# Design review: a minibinder against a Neisseria gonorrhoeae phage associated protein

The target is a phage associated protein from Neisseria gonorrhoeae, or possibly one domain of it.

Target sequence: MSYLEDVKNALRVIDNLCKEALKEPESLEGYIDEIRDKADEADTSLEFLKDVINYGISDLKNVIEVFEDCV

The site is a largely hydrophobic helical surface in the target's C-terminal half, joined by residues near its N-terminus. The binder has 82 residues and meets this surface mainly through its second and third helices.

Starting binder: NKEVAEMEKEKDELREAVENGNPGIDFPLIDYERKLKKKLAKALKKGDKKKLKKYLKIAKDLLDIFELFKKKVDEDLEEDND

Modelled complex:
Amino acid sequence: MSYLEDVKNALRVIDNLCKEALKEPESLEGYIDEIRDKADEADTSLEFLKDVINYGISDLKNVIEVFEDCV
Amino acid sequence: NKEVAEMEKEKDELREAVENGNPGIDFPLIDYERKLKKKLAKALKKGDKKKLKKYLKIAKDLLDIFELFKKKVDEDLEEDND
Repeated sequence: MSYLEDVKNALRVIDNLCKEALKEPESLEGYIDEIRDKADEADTSLEFLKDVINYGISDLKNVIEVFEDCV
Repeated sequence: NKEVAEMEKEKDELREAVENGNPGIDFPLIDYERKLKKKLAKALKKGDKKKLKKYLKIAKDLLDIFELFKKKVDEDLEEDND
């Protein structure tokens, strides 16, 4: 499982939905709804990715500080 | 020594994956940090200062890898236009 992979995959799906909408313009509203839903998924995954990165950096800095006192 | 060497090898693999833009690297980084913290705690409990120093060096390297990952993710976001 990977949030970065989820973001990149969502962007690929959106690109494909755009291409399909051009082939079938009578269904444009349906494609726009799917694009909006997928964009919301990508945004959620991106926020989780940012949280994971920032937590990892902060936690690791604390770990380094604590254990440097033990050596 | 084999234990430390395996952790160093895994660290180098993670650095390479981040440098190559592997999209599945975020959870492997978290899992590795969790594993490294356990190794540090165990080395401290046993009073094994050689392992403690080696794992601490690895922790500093891992921090550099996390910082590189953040930089690459931030660059990707800056390249996206509205």

On the target, a nonpolar strip runs from Leu4, Leu46 and Leu49 through Ile53, Ile57 and Leu60 to Ile64, Phe67 and Val71. Charged residues, including Asp59, Lys61 and Glu68, lie along it.

All structures and outcomes are computed rather than measured, with each effect drawn from a comparison of predicted interfaces. Every round mutates the reference, meaning the best design so far, and is judged against it.

## 1. Lys60Arg

Lys60Arg, in the binder's third helix, leaves computed binding about the same and is not kept. Both side chains lie against target Ile64 and Glu68 and form a salt bridge with the glutamate. Either long, positively charged residue appears able to do this job.

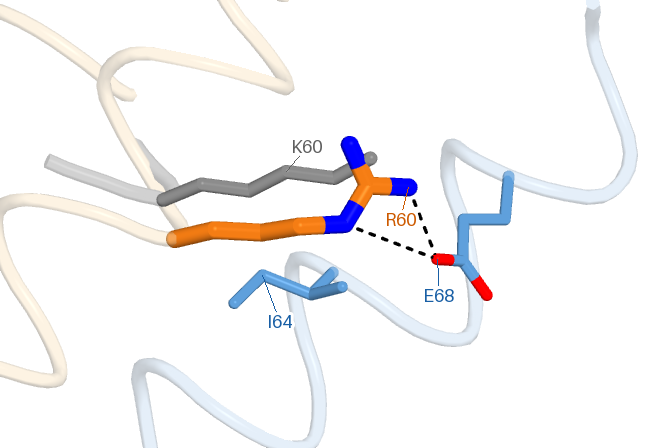
Lys60Arg, with the old side chain in gray, the new one in orange, and target Ile64 and Glu68 in blue. In every panel, a dashed line is a polar contact in that particular model; the discussion ignores those that don't recur across predictions.

## 2. Leu40Lys

Leu40Lys, in the second helix, is predicted to destabilize the complex and is dropped. The leucine rests on target Phe67. Lysine still reaches that ring and adds target Val63, but binder Leu44 loses Phe67, and binder Leu52 loses target Cys70 and Val71. A charge here probably unsettles the hydrophobic cluster around the target's C-terminus.

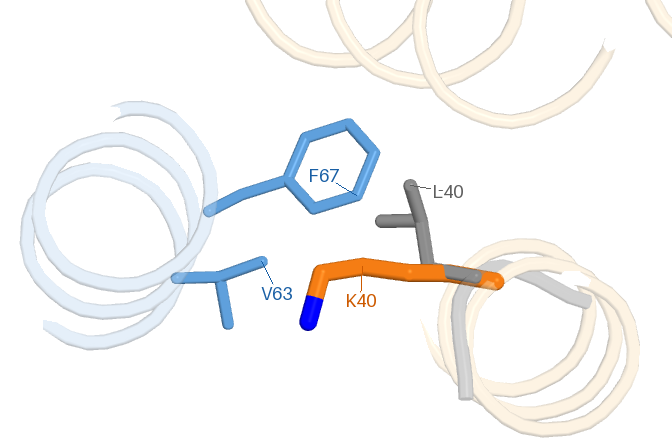
Leu40Lys beside target Val63 and Phe67.

## 3. Glu67Lys

The calculation is indifferent to Glu67Lys in the third helix, so the reference stands. Glutamate touches target Ile57, whereas lysine gives up that contact and sits near the like charge of target Lys61. Flexible, solvated side chains may soften the expected repulsion.

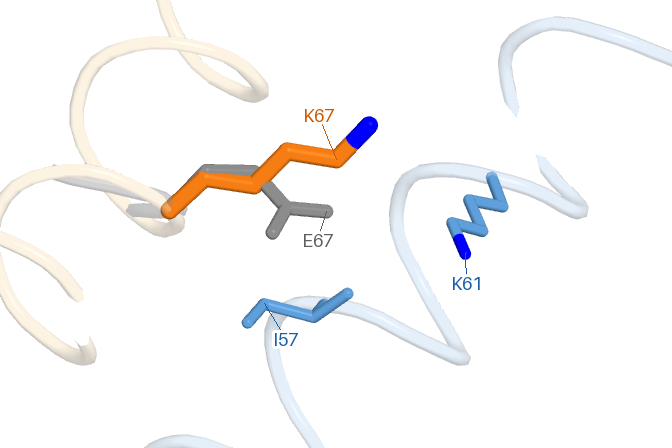
Glu67Lys with target Ile57 and Lys61.

## 4. Glu33His and Phe66Trp

With Glu33His and Phe66Trp together, computed binding goes up, and both enter the reference. In the second helix, binder Glu33 touches target Leu60 but brings a negative charge close to target Asp59. Histidine keeps Leu60, adds target Gly56 and hydrogen bonds to Asp59, replacing a likely repulsion with an attraction.

In the third helix, the larger Trp66 retains target Gly56 and Ile57, leaves Leu60 and extends to Val52 and Ile53. Either mutation could plausibly help, and this round alone cannot separate them.

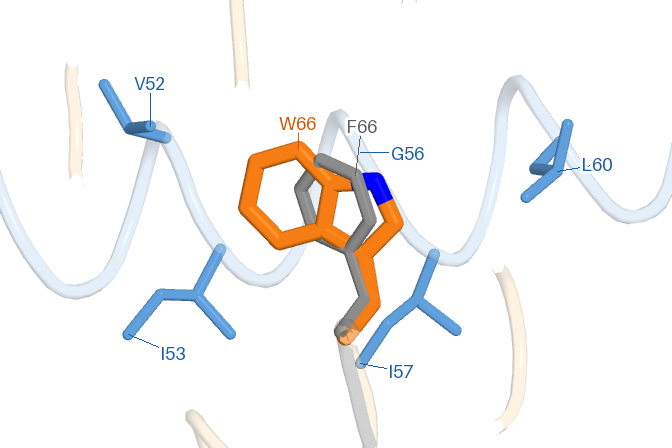
Phe66Trp among target Val52, Ile53, Gly56, Ile57 and Leu60.

## 5. Leu77Phe

Leu77Phe, at the end of the third helix, is predicted to stabilize the complex and is carried forward. Leucine reaches only target Leu46, while phenylalanine also meets Leu4 and Val7 on the target's N-terminal helix. The ring seems to fill a nonpolar space between target helices that leucine cannot span.

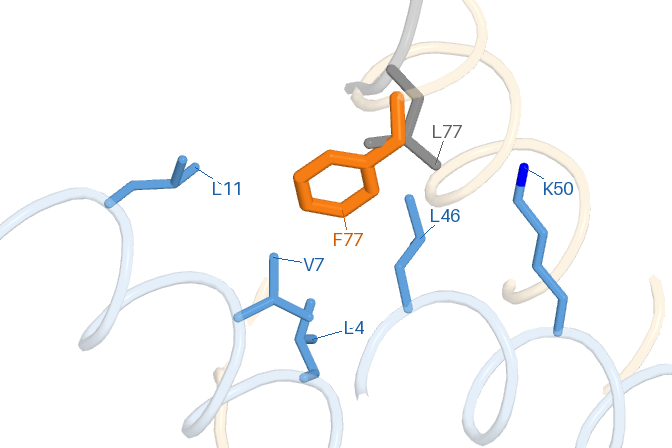
Leu77Phe with target Leu4, Val7, Leu11, Leu46 and Lys50.

## 6. Leu62Asn

Computed binding holds steady with Leu62Asn in the third helix, and the mutation is not retained. Asparagine touches target Leu60 as leucine does, while binder His33 shifts its packing from target Gly56 to Asp59. Tolerance of a small polar residue suggests that this position contributes little hydrophobic burial.

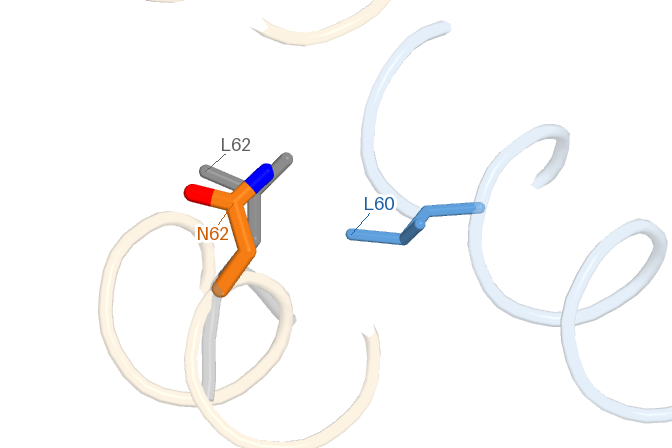
Leu62Asn next to target Leu60.

## 7. Trp66Phe

The reversion Trp66Phe is neither favored nor disfavored by the calculation, so tryptophan stays. Phenylalanine keeps target Gly56 and regains Leu60 while giving up Val52, Ile53 and Ile57. Among several nearby adjustments, binder Lys70 gains a hydrogen bond to target Asn54.

Because His33 is still present, the result points to Glu33His as the likelier source of the gain in round 4. This remains an inference, since the reference now also contains Phe77.

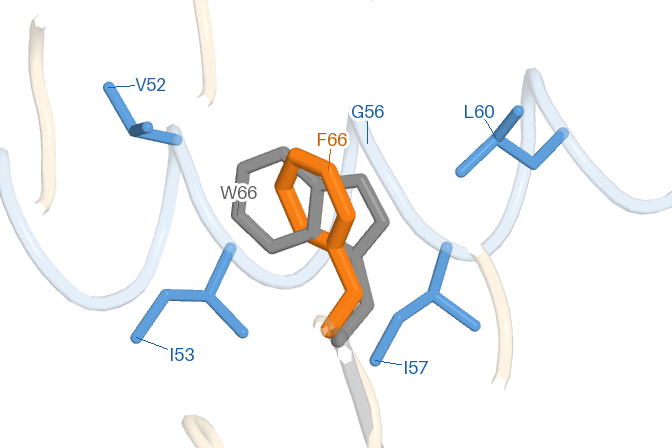
Trp66Phe against target Val52, Ile53, Gly56, Ile57 and Leu60.

## 8. Phe69Leu

Phe69Leu, in the third helix, makes no clear difference to predicted stability and is set aside. The ring contacts target Leu4, Leu49 and Ile53, and leucine keeps only Ile53. The hydrogen bond from binder Lys70 to target Asn54 appears again and may compensate, but the contacts do not fully explain why the lost packing is tolerated.

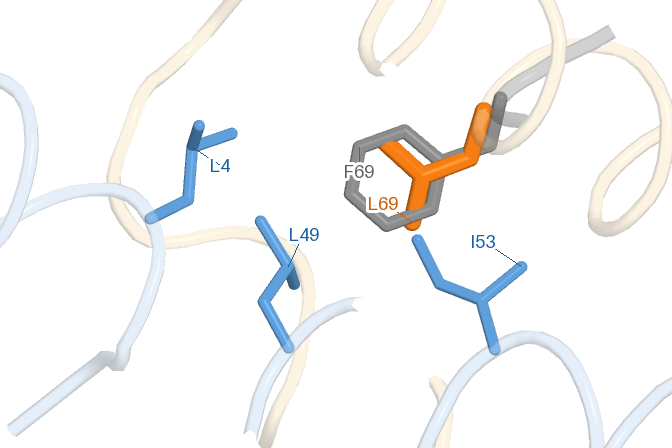
Phe69Leu with target Leu4, Leu49 and Ile53.

## 9. Leu62Met and Glu78Asp

Pairing Leu62Met with Glu78Asp leaves computed binding level, and neither is kept. Methionine only grazes target Leu60, and binder Trp66 loses target Ile57. In the loop after the third helix, Asp78 forms a salt bridge with target Lys50, where glutamate has no lasting partner. These effects may offset each other, or each may be small.

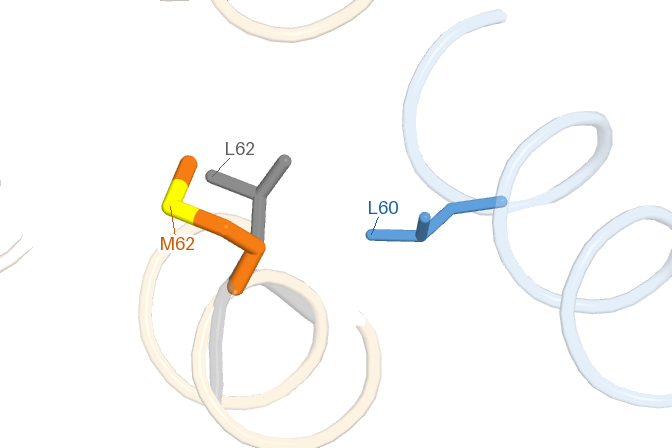
Leu62Met near target Leu60.

## 10. Gly24Leu and Leu63Glu

Gly24Leu and Leu63Glu together are neutral in the calculation, leaving the reference unchanged. In a binder loop, glycine just brushes target Ser2 and Glu5, while leucine settles against Glu5. In the third helix, Glu63 loses target Ile57 but keeps Leu60, Lys61 and Ile64. Its methylene groups may preserve some of leucine's packing, and the neighboring target lysine may make the charge easier to accommodate.

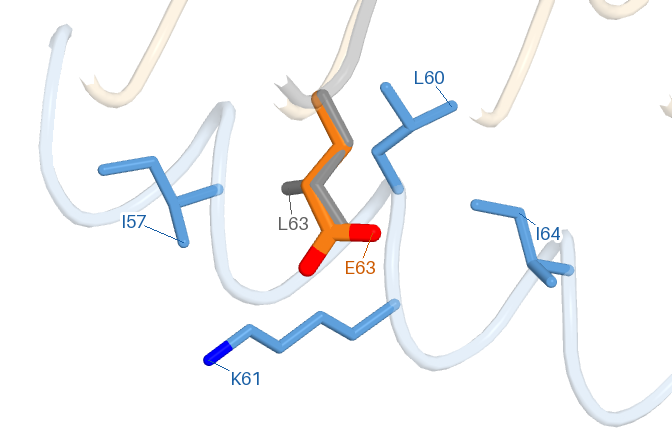
Leu63Glu beside target Ile57, Leu60, Lys61 and Ile64.

## 11. Glu67Phe

Glu67Phe has little predicted effect on the complex and is not adopted. In the current reference, the glutamate touches target Ile57 and forms a salt bridge with target Lys61. Phenylalanine lies against both, exchanging the ion pair for packing. Together with round 3, this suggests a permissive position that accepts acidic, basic and aromatic side chains.

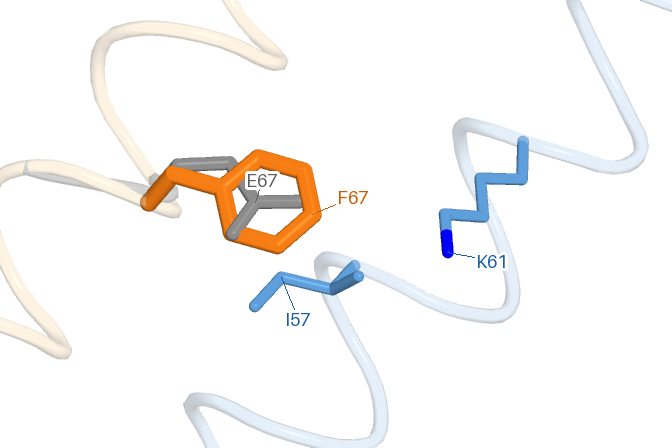
Glu67Phe with target Ile57 and Lys61.

## 12. Phe27Gln

Phe27Gln, in the second helix, is favored by the calculation and joins the reference. Phenylalanine leans on target Met1 and Tyr3, whereas glutamine hardly reaches Met1. Binder Pro23 also loses its contacts with target Ser2 and Glu5. In return, binder Asp26 closes against target Leu4, and binder Lys70 hydrogen bonds to target Asn54.

Removing the ring may let the target's N-terminus sit more comfortably against Asp26, though the contacts give no firm explanation. The Lys70 bond is unlikely to suffice, since it also appears in neutral rounds.

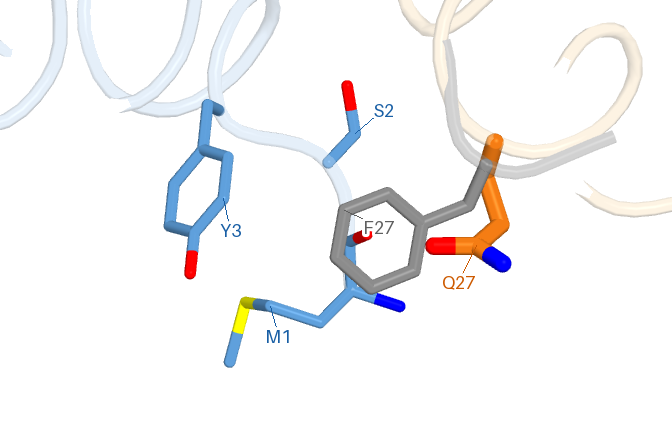
Phe27Gln near target Met1, Ser2 and Tyr3.

## 13. Lys70Arg

Computed binding is essentially unchanged by Lys70Arg in the third helix, so lysine remains. Each residue lies across target Ile53 and Ile57 and hydrogen bonds to Asn54. Both offer an aliphatic stem with a donor at its tip, which probably makes them interchangeable here.

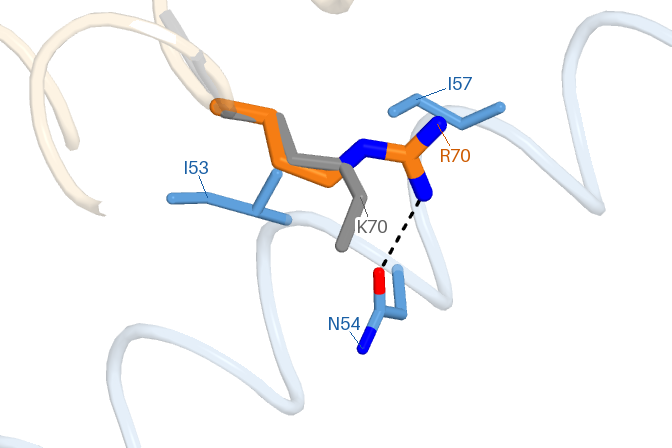
Lys70Arg with target Ile53, Asn54 and Ile57.

## 14. Leu62Asn and Leu63Glu

Combining Leu62Asn and Leu63Glu is predicted neither to stabilize nor to destabilize the complex, and both leucines stay. Binder Asn62 holds target Leu60, and binder Glu63 again loses Ile57 while keeping its other target partners. Binder Glu67 gains a salt bridge with target Lys61, while binder His33 and Lys70 let go of target Gly56 and Asn54, respectively. Even together, these adjacent positions appear to tolerate polar residues.

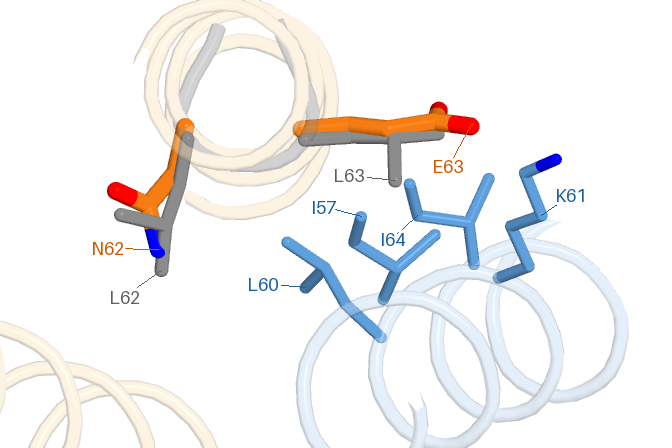
Leu62Asn and Leu63Glu facing target Ile57, Leu60, Lys61 and Ile64.

## 15. Pro23Asp and Leu63Met

The calculation shows no preference for Pro23Asp with Leu63Met, and the pair is not carried forward. The loop proline scarcely meets target Glu5. Aspartate contacts it and forms a salt bridge with target Lys8, an attraction that the like charge of Glu5 may cancel. Binder Met63 keeps target Ile57, Leu60 and Lys61 but loses Ile64. Elsewhere, the backbone of binder Gly24 gains a hydrogen bond to target Glu5, and binder Lys70 loses its bond to target Asn54.

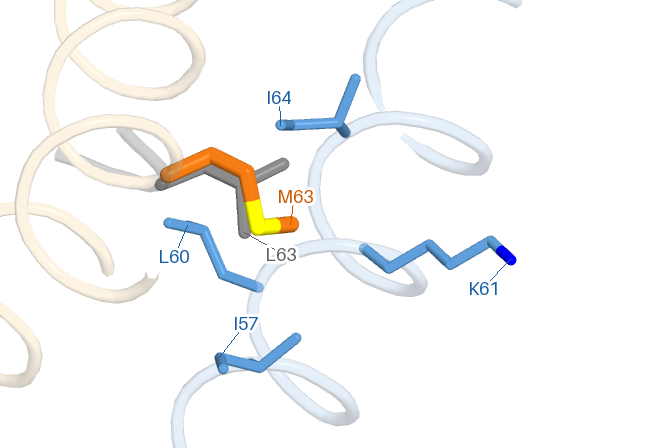
Leu63Met among target Ile57, Leu60, Lys61 and Ile64.

## 16. Phe69Tyr

With Phe69Tyr, computed binding goes down sharply, and the mutation is rejected. Tyrosine keeps target Leu49 and Ile53 but loses Leu4. Binder Asp26 also loses both its packing against target Leu4 and its hydrogen bond to that residue's backbone.

Leucine at binder position 69 gives up Leu4 without penalty in round 8, so that loss alone is a poor explanation. More likely, the added hydroxyl fits badly in this nonpolar pocket and disturbs the neighboring Asp26 interactions.

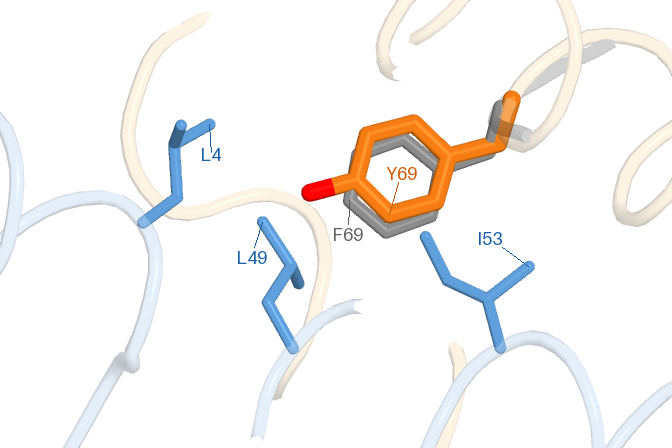
Phe69Tyr beside target Leu4, Leu49 and Ile53.

## 17. Leu56Ile

Leu56Ile, in the third helix, leaves predicted stability about where it is and is not kept. Both isomers touch target Phe67 and Glu68, with isoleucine trading Ile64 for Val71. Binder Leu52 loses target Cys70, while binder Trp66 gains target Val52. The different branching seems to redistribute packing without improving it.

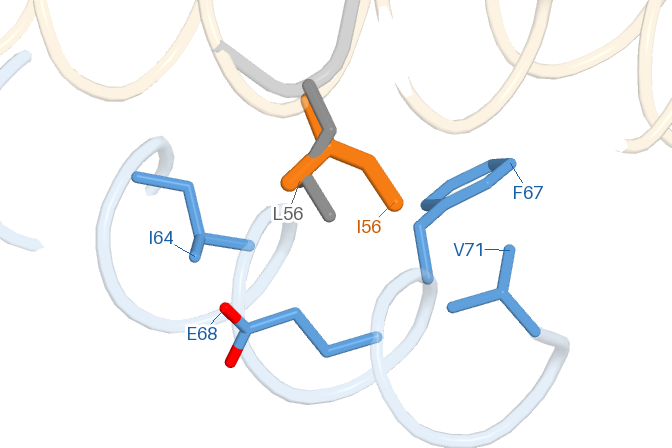
Leu56Ile with target Ile64, Phe67, Glu68 and Val71.

## The resulting design

The best design overall is the reference established in round 12, carrying Phe27Gln, Glu33His, Phe66Trp and Leu77Phe. The calculation strongly favors it over the starting binder, and its interface is predicted with confidence.

Final binder: NKEVAEMEKEKDELREAVENGNPGIDQPLIDYHRKLKKKLAKALKKGDKKKLKKYLKIAKDLLDIWELFKKKVDEDFEEDND

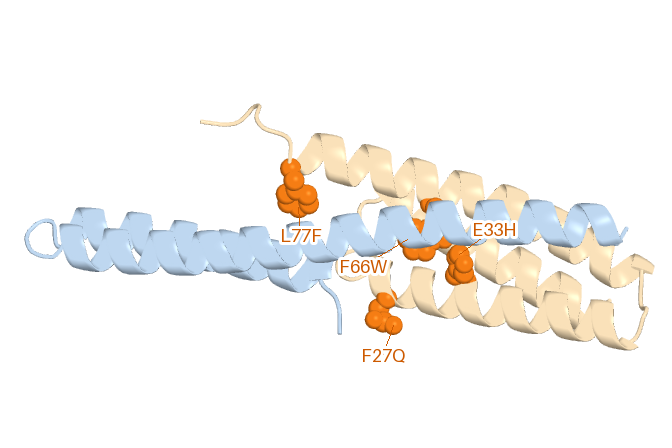
The whole final complex, with the target in pale blue, the binder in pale orange and side chains that differ from the start as orange spheres.

## What this target wants from a binder

The predictions favor nonpolar coverage at both ends of the site. At one end, binder Phe77 reaches target Leu4, Val7, Leu11 and Leu46 and is preferred to leucine. Nearby, binder position 69 accepts phenylalanine or leucine, but tyrosine is strongly disfavored. At the other end, binder Leu40, Leu44, Leu52 and Leu56 surround target Phe67. Isoleucine is tolerated at position 56, while lysine at position 40 is best avoided.

Among the polar contacts, the predictions point to a hydrogen bond donor such as histidine at binder position 33, in place of an acid facing target Asp59, although that mutation is never tested alone. They favor glutamine over phenylalanine at binder position 27 and accept lysine or arginine at position 70. Binder Asp26, which holds the target's N-terminal backbone, and binder Lys37, which pairs with target Asp59, look worth preserving on the evidence of their modelled contacts.

The middle of the binder's third helix is more forgiving. Position 66 takes phenylalanine or tryptophan, and positions 62, 63 and 67 accept both polar and nonpolar residues. Designs that add salt bridges from the binder's loops show no net computed gain, so the predictions give priority to filling the hydrophobic ends of the site and keeping charges and hydroxyl groups out of their nonpolar clusters.